# Mutating a minibinder against a Roadblock/LAMTOR2 domain protein

The target is a bacterial Roadblock/LAMTOR2 domain-containing protein.

Target sequence: MMNEIFKISEDVRYVAIYRNGHLKTQSKGNTKDASSSESDKYEELLANPIMLKAASQRGNIDCGGLDYLLVRYGNFFQFILPVSWGHVSVCIEKNGDPIAIGQKVKSLFKEDIGLA

Starting binder sequence: SEEFDIKITKLSKSLMDLMDNVEKAKNKKEDKKDVKKSAKELLKAIKEFLKLKSASDKIKKLVLQFIIAVLEAIIAYSGSPDVKKLLKDVKKLQ

Backbone model:
């Protein structure tokens, strides 16, 4: 599944898949190191889940729930898709199109979104 | 490394449980006992994470600061006395 995400665009620089307590990460051009750094673990195991939870609770009030979270950091976009078993996180170069890339990511995981 | 993942995941889940229980207590008139229980579980998860020798002091500080900011927001939203007590206990761990 990670390879399919990287094939969406050359602008995909990082992919994380958090599934049922298990985190897998991969950076573009780095295939030898499957281990997540301490900062990636903070991000994907704590910060991103909490941000998704807060946005979901707000969205459930009167906004039709949460679709996805898009964060613009100074150096890149991060597209974060909640799914039934966790989330998918995709970092996209600042010159990329995060909405277009995000829609293709949603398509890859469409069967996992509808279970919520 | 696996112990790090287990402990930080437990932290995240415990915080999400607290967020759920606070929302339920405010909107659906759920029993405040669940807020108190999840606050205690979160404090335990924080203490277990801080005992890890495999986690750097830098990441421990970052995690505490993140949790404190979230708890302050929950208190501002809910006014929960159980979360106020939790925040006081968490700040002692700094």

All structures and binding effects described here are computed predictions, not measurements.

Candidate 1. The binder receives M19R and L62A. M19, in helix 1, rests against target I50, K53 and A54 and makes a backbone hydrogen bond to target Q57, while L62, in helix 3, leans on target Y42. Predicted affinity falls sharply, so the starting design remains the parent. No reliable bound arrangement emerges. Putting a charge beside target K53 and shortening a hydrophobic side chain could both hurt, but their effects cannot be separated.

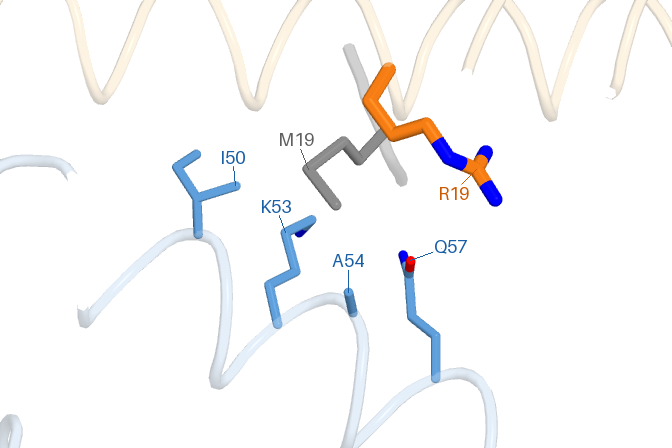
M19R beside target I50, K53, A54 and Q57, with the old side chain gray, the new one orange and target residues blue. Throughout, dashed lines are the polar contacts of just the one model drawn; some don't hold up in repeat predictions, and the text doesn't count them.

Candidate 2. K51A shortens a lysine in binder helix 2 that has no lasting contact with the target. I'd call it neutral for predicted binding, and it is not kept. The alanine makes no lasting contact either, which probably explains why losing the charge matters so little.

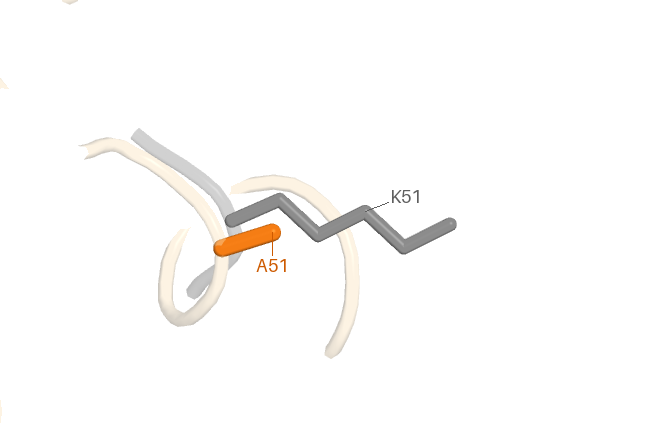
K51A, with no target residue near enough to draw.

Candidate 3. I59R and L62M both alter binder helix 3, where I59 touches target E38 and Y42, and L62 shares that tyrosine. Relative to the parent, predicted binding deteriorates, and the pair is dropped. M62 still meets target Y42, but R59 leaves it and forms a salt bridge with target E38. Meanwhile, binder F4 loses its packing against that glutamate and binder S56 its hydrogen bonds to it. The new bridge may not repay those losses.

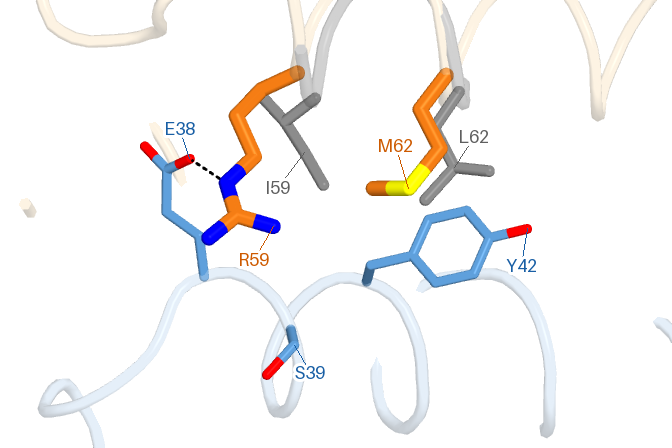
I59R and L62M near target E38, S39 and Y42.

Candidate 4. E2N changes a binder loop residue with no stable target contact, and T9I replaces a helix 1 threonine that only grazes target Y18, G21 and L45. The pair appears to boost modelled binding and becomes the parent. N2 stays out of contact, while I9 settles against the residues that threonine grazed. Fuller hydrophobic packing is a plausible reason, although neither mutation is tested alone.

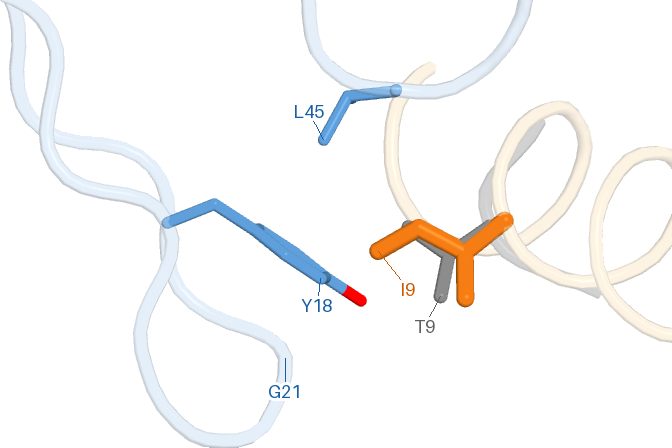
T9I beside target Y18, G21 and L45.

Candidate 5. I9K swaps the binder's new isoleucine, which lies against target Y18, G21 and L45, for lysine. With it applied, binding is predicted to be maintained, and the parent keeps I9. K9 gives up target Y18 but holds L45 and hydrogen bonds to the backbone of G21, while binder M16 picks up target I50. Lysine's carbon stem and polar tip may together make up for the lost packing.

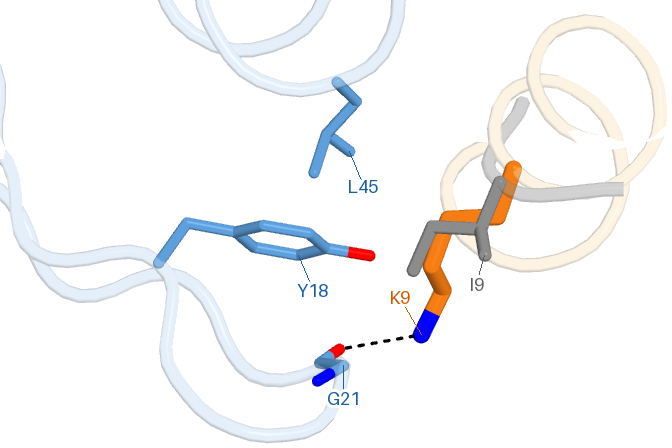
I9K beside target Y18, G21 and L45.

Candidate 6. L62F puts an aromatic ring in place of the binder leucine that rests on target Y42. Per the model, it probably lowers affinity, so L62 stays. F62 only brushes the tyrosine. Aromatic rings can pair well, but they need the right angle and spacing, which this helix position may not offer.

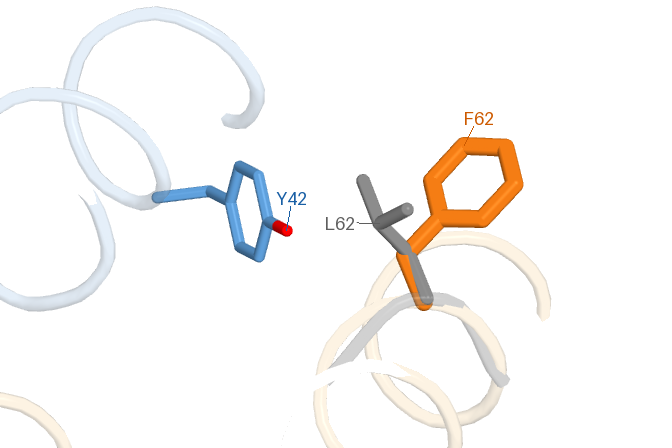
L62F next to target Y42.

Candidate 7. I9F enlarges the binder side chain that covers target Y18, G21 and L45. Computed affinity decreases greatly against the parent, and the mutation is discarded. F9 reaches target Y18 and G21 but loses L45, which both isoleucine and lysine hold. A rigid ring may be the wrong shape to keep that contact, however hydrophobic it is.

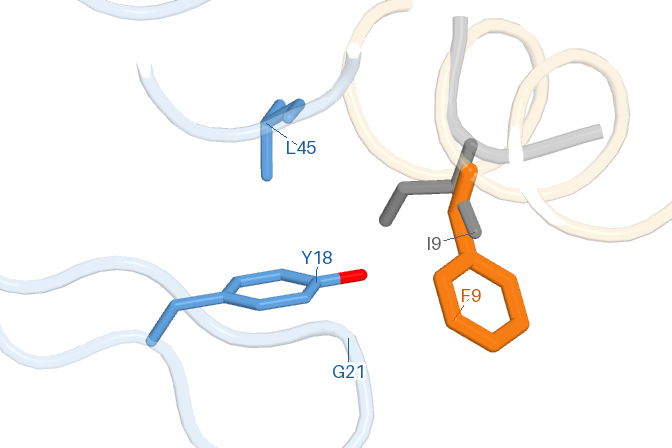
I9F beside target Y18, G21 and L45.

Candidate 8. M16Q replaces a methionine in binder helix 1 that sits against target P49 and K53. I'd call it a winner for predicted binding, and it joins the parent. Q16 keeps target K53 and trades P49 for I50, and binder V70 now reaches that isoleucine too. No new hydrogen bond appears, so the gain may come from closer packing around target I50.

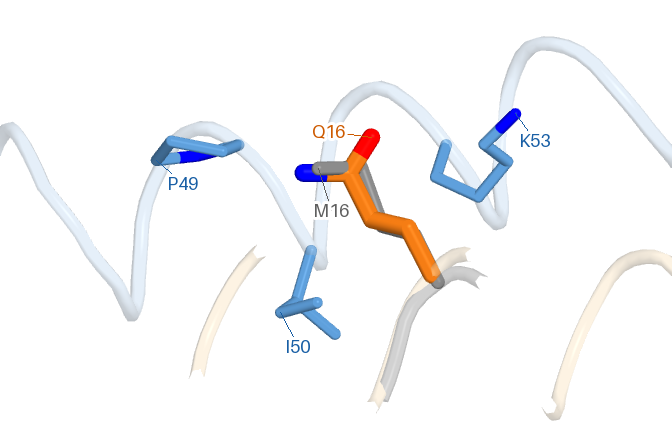
M16Q among target P49, I50 and K53.

Candidate 9. E23I puts a branched hydrophobe in binder helix 1, where glutamate only skims target Q57. Relative to the parent, predicted binding deteriorates badly, and E23 is retained. I23 skims the same glutamine, so the contacts do not explain the drop.

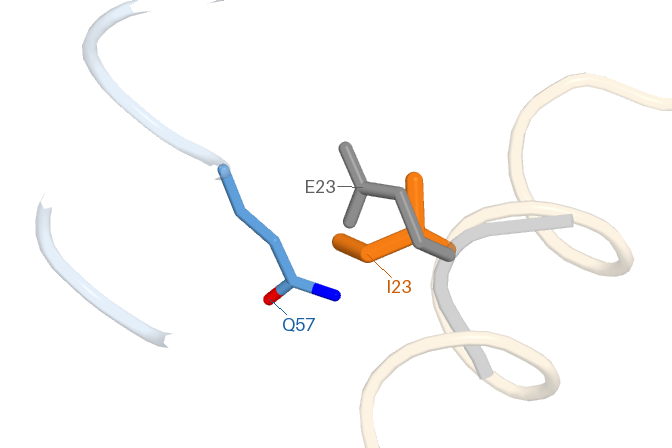
E23I near target Q57.

Candidate 10. D20N removes the charge from a binder helix 1 aspartate that forms a salt bridge with target K53 and a hydrogen bond with target Q57. It appears to compromise modelled binding and is set aside. N20 hydrogen bonds to both partners, but the salt bridge is gone. Since the two side chains are nearly the same size, the negative charge is probably what matters.

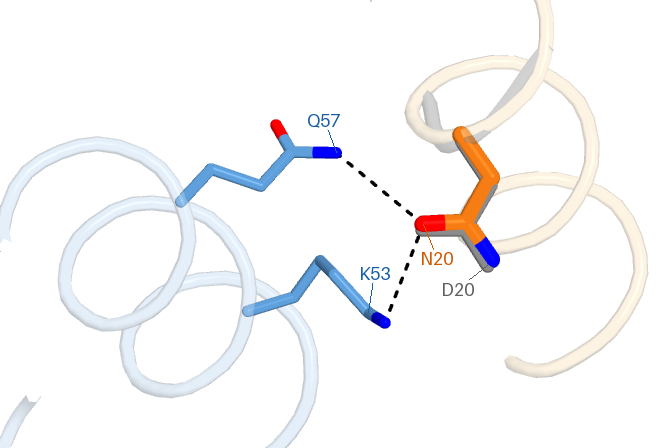
D20N facing target K53 and Q57.

Candidate 11. F66K replaces a ring in binder helix 3 that spans target Y42, L46, A47 and I50. With lysine in place, binding is expected to hold steady, and the parent keeps F66. K66 retains only target Y42 and L46. Elsewhere, binder V70 loses target I50, while binder D20 gains packing against target K53. The lysine's long stem may stand in for part of the ring, though the contacts do not fully explain this tolerance.

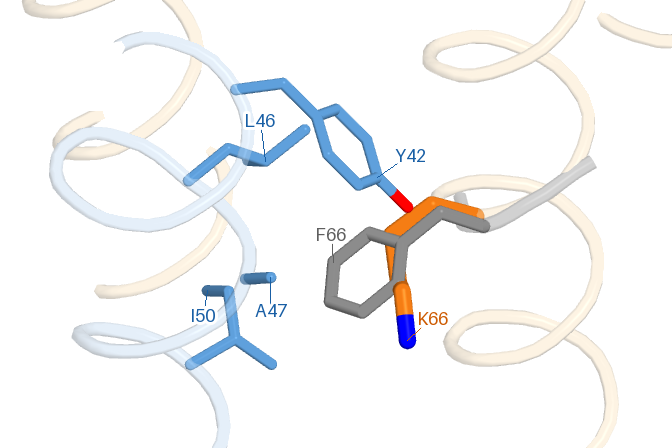
F66K beside target Y42, L46, A47 and I50.

Candidate 12. Q16Y brings a bulky ring to the binder position where glutamine touches target I50 and K53. Per the model, it probably weakens binding, so Q16 stays. Y16 keeps target K53 but loses I50, and the hydrogen bond to target Q57 passes from binder D20 to binder E23, which also packs there. Both methionine and tyrosine fare worse than glutamine here, possibly because they support less packing around target I50.

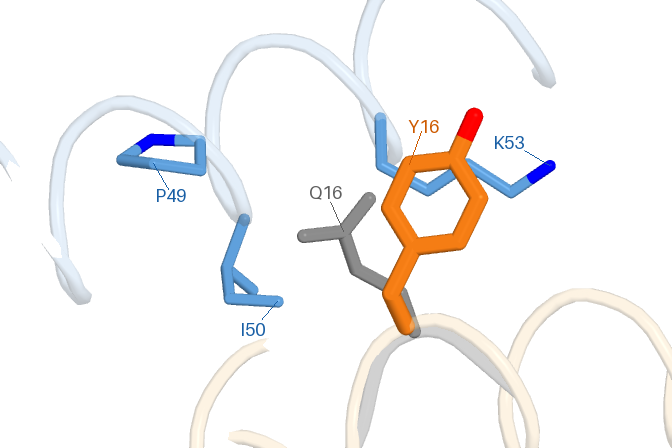
Q16Y among target P49, I50 and K53.

Candidate 13. L62F returns, now on a parent carrying Q16, with binder L62 still against target Y42. Predicted affinity decreases, and the leucine is kept. Once again F62 hardly reaches the tyrosine, which supports the idea that the ring fits poorly here.

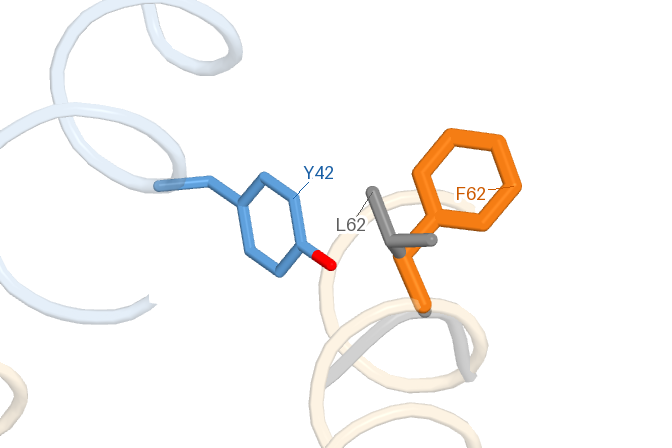
L62F alongside target Y42.

Candidate 14. V63K puts a long, charged side chain in binder helix 3, where valine nestles against target Y42 and L46. I'd call it a heavy loser for predicted binding, and the parent is unchanged. The binder can no longer be placed on the target with any certainty. There may be too little room for lysine, or too little water around its charge, unlike at binder position 66.

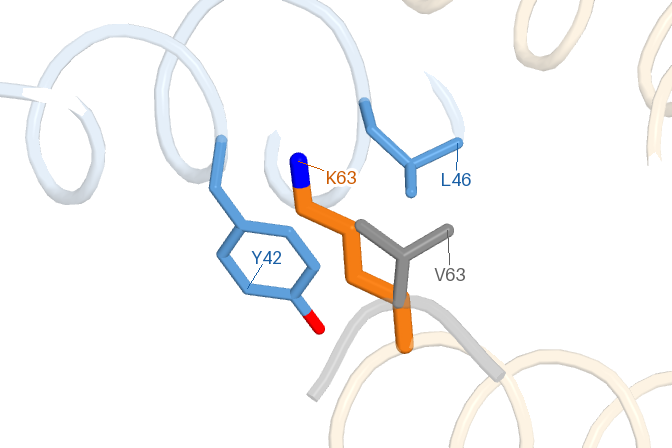
V63K next to target Y42 and L46.

Candidate 15. V63A trims that same binder valine beside target Y42 and L46, while D82N neutralizes a helix 4 residue with no persistent target contact. Relative to the parent, predicted binding improves, and both mutations are carried forward. A63 touches only target Y42, binder F66 loses that tyrosine, and N82 remains out of contact. These losses do not explain the gain. A smaller residue 63 might ease crowding, but D82N could also be responsible.

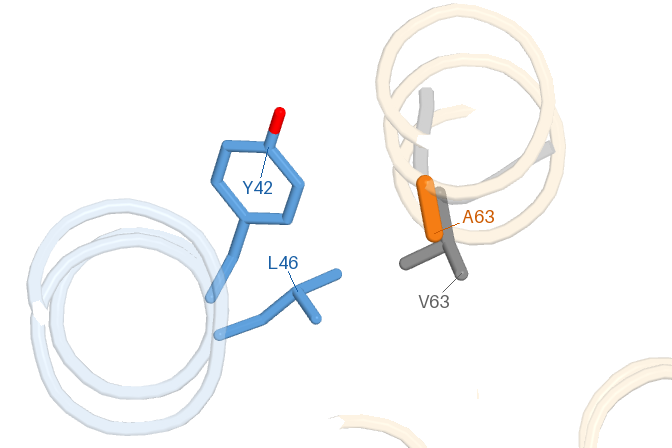
V63A next to target Y42 and L46.

Candidate 16. Y77Q replaces a tyrosine in binder helix 3 that makes no regular contact with the target. It appears to strengthen modelled binding and enters the parent. Q77 makes no such contact either, so any effect is presumably indirect, and the interface offers no explanation.

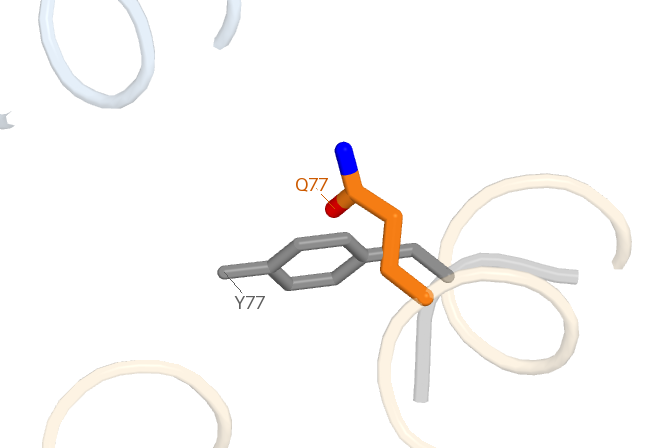
Y77Q, with no target residue within drawing range.

Candidate 17. K13D reverses a charge in binder helix 1, and L52A shortens a loop leucine. Neither original residue touches the target consistently. With both applied, predicted binding stays about the same, and the pair is not adopted. The replacements also stay off the target, which probably accounts for the tolerance.

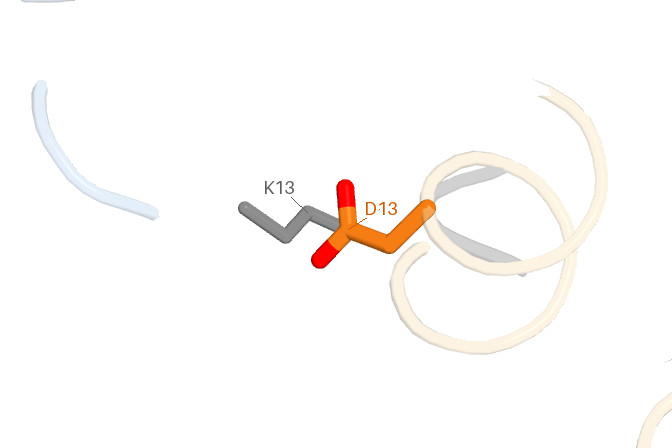
K13D, with no target residue close enough to show.

Candidate 18. E23Y and L62I change the binder glutamate that now rests against target Q57 and the leucine on target Y42. Per the model, the pair probably does not alter affinity, and the parent stands. Y23 and I62 keep those respective partners, and binder D20 adds packing against target K53. Unless the mutations offset each other, this suggests that lost charge alone does not explain the earlier E23I result.

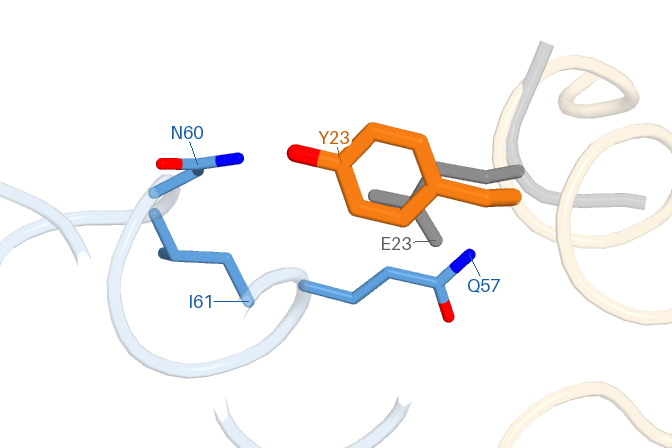
E23Y near target Q57, N60 and I61.

Candidate 19. I9Q and I59K make two binder isoleucines polar. In this parent, I9 touches target G21 and L45, and I59 touches target E38 and Y42. Predicted affinity decreases, and neither mutation is kept. Q9 retains its partners and adds packing and a hydrogen bond with target Y18, while K59 retains its own and adds target S39. Drawing polar groups out of water may cost more than these contacts return, though the loss cannot be assigned to either mutation.

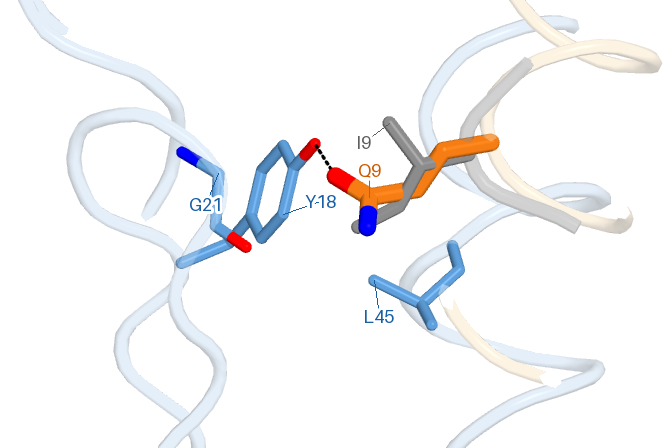
I9Q beside target Y18, G21 and L45.

The best design is candidate 16, which carries E2N, T9I, M16Q, V63A, Y77Q and D82N and is predicted to bind far better than the starting design.

Final binder sequence: SNEFDIKIIKLSKSLQDLMDNVEKAKNKKEDKKDVKKSAKELLKAIKEFLKLKSASDKIKKLALQFIIAVLEAIIAQSGSPNVKKLLKDVKKLQ

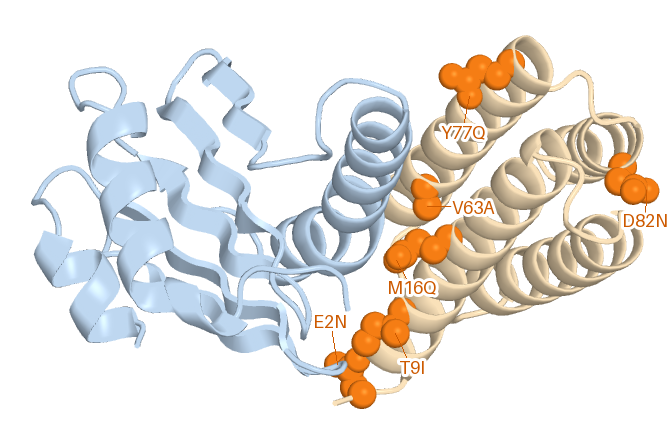
The whole final complex, with the target pale blue, the binder pale orange and side chains that differ from the start as orange spheres.

The predictions favor a binder whose helices 1 and 3 cover the target's hydrophobic strip of Y42, L45, L46 and I50. Binder I8, L15, M19, I59, L62, F66 and V70 supply much of that cover, with F4 against target E38 and K41. Polar contacts complete it: binder D5 and D20 form salt bridges with target K41 and K53 respectively, binder S12 hydrogen bonds to the backbone of target L45, and binder S56 to target E38. Several of these positions are never mutated, so their roles rest on the modelled structure alone.

Among the binder positions varied, the predictions favor isoleucine or lysine at 9, glutamine at 16, a negative charge at 20, and aliphatic side chains at 59 and 62. Position 63 seems to want something small, with alanine favored alongside D82N, while 66 accepts phenylalanine or lysine. Glutamine is favored over tyrosine at 77, for no visible reason.

They disfavor phenylalanine at binder positions 9 and 62, tyrosine at 16, asparagine at 20, isoleucine at 23 and lysine at 63. Positive charges at 19 and 59 are also suspect, although they appear only in paired mutations.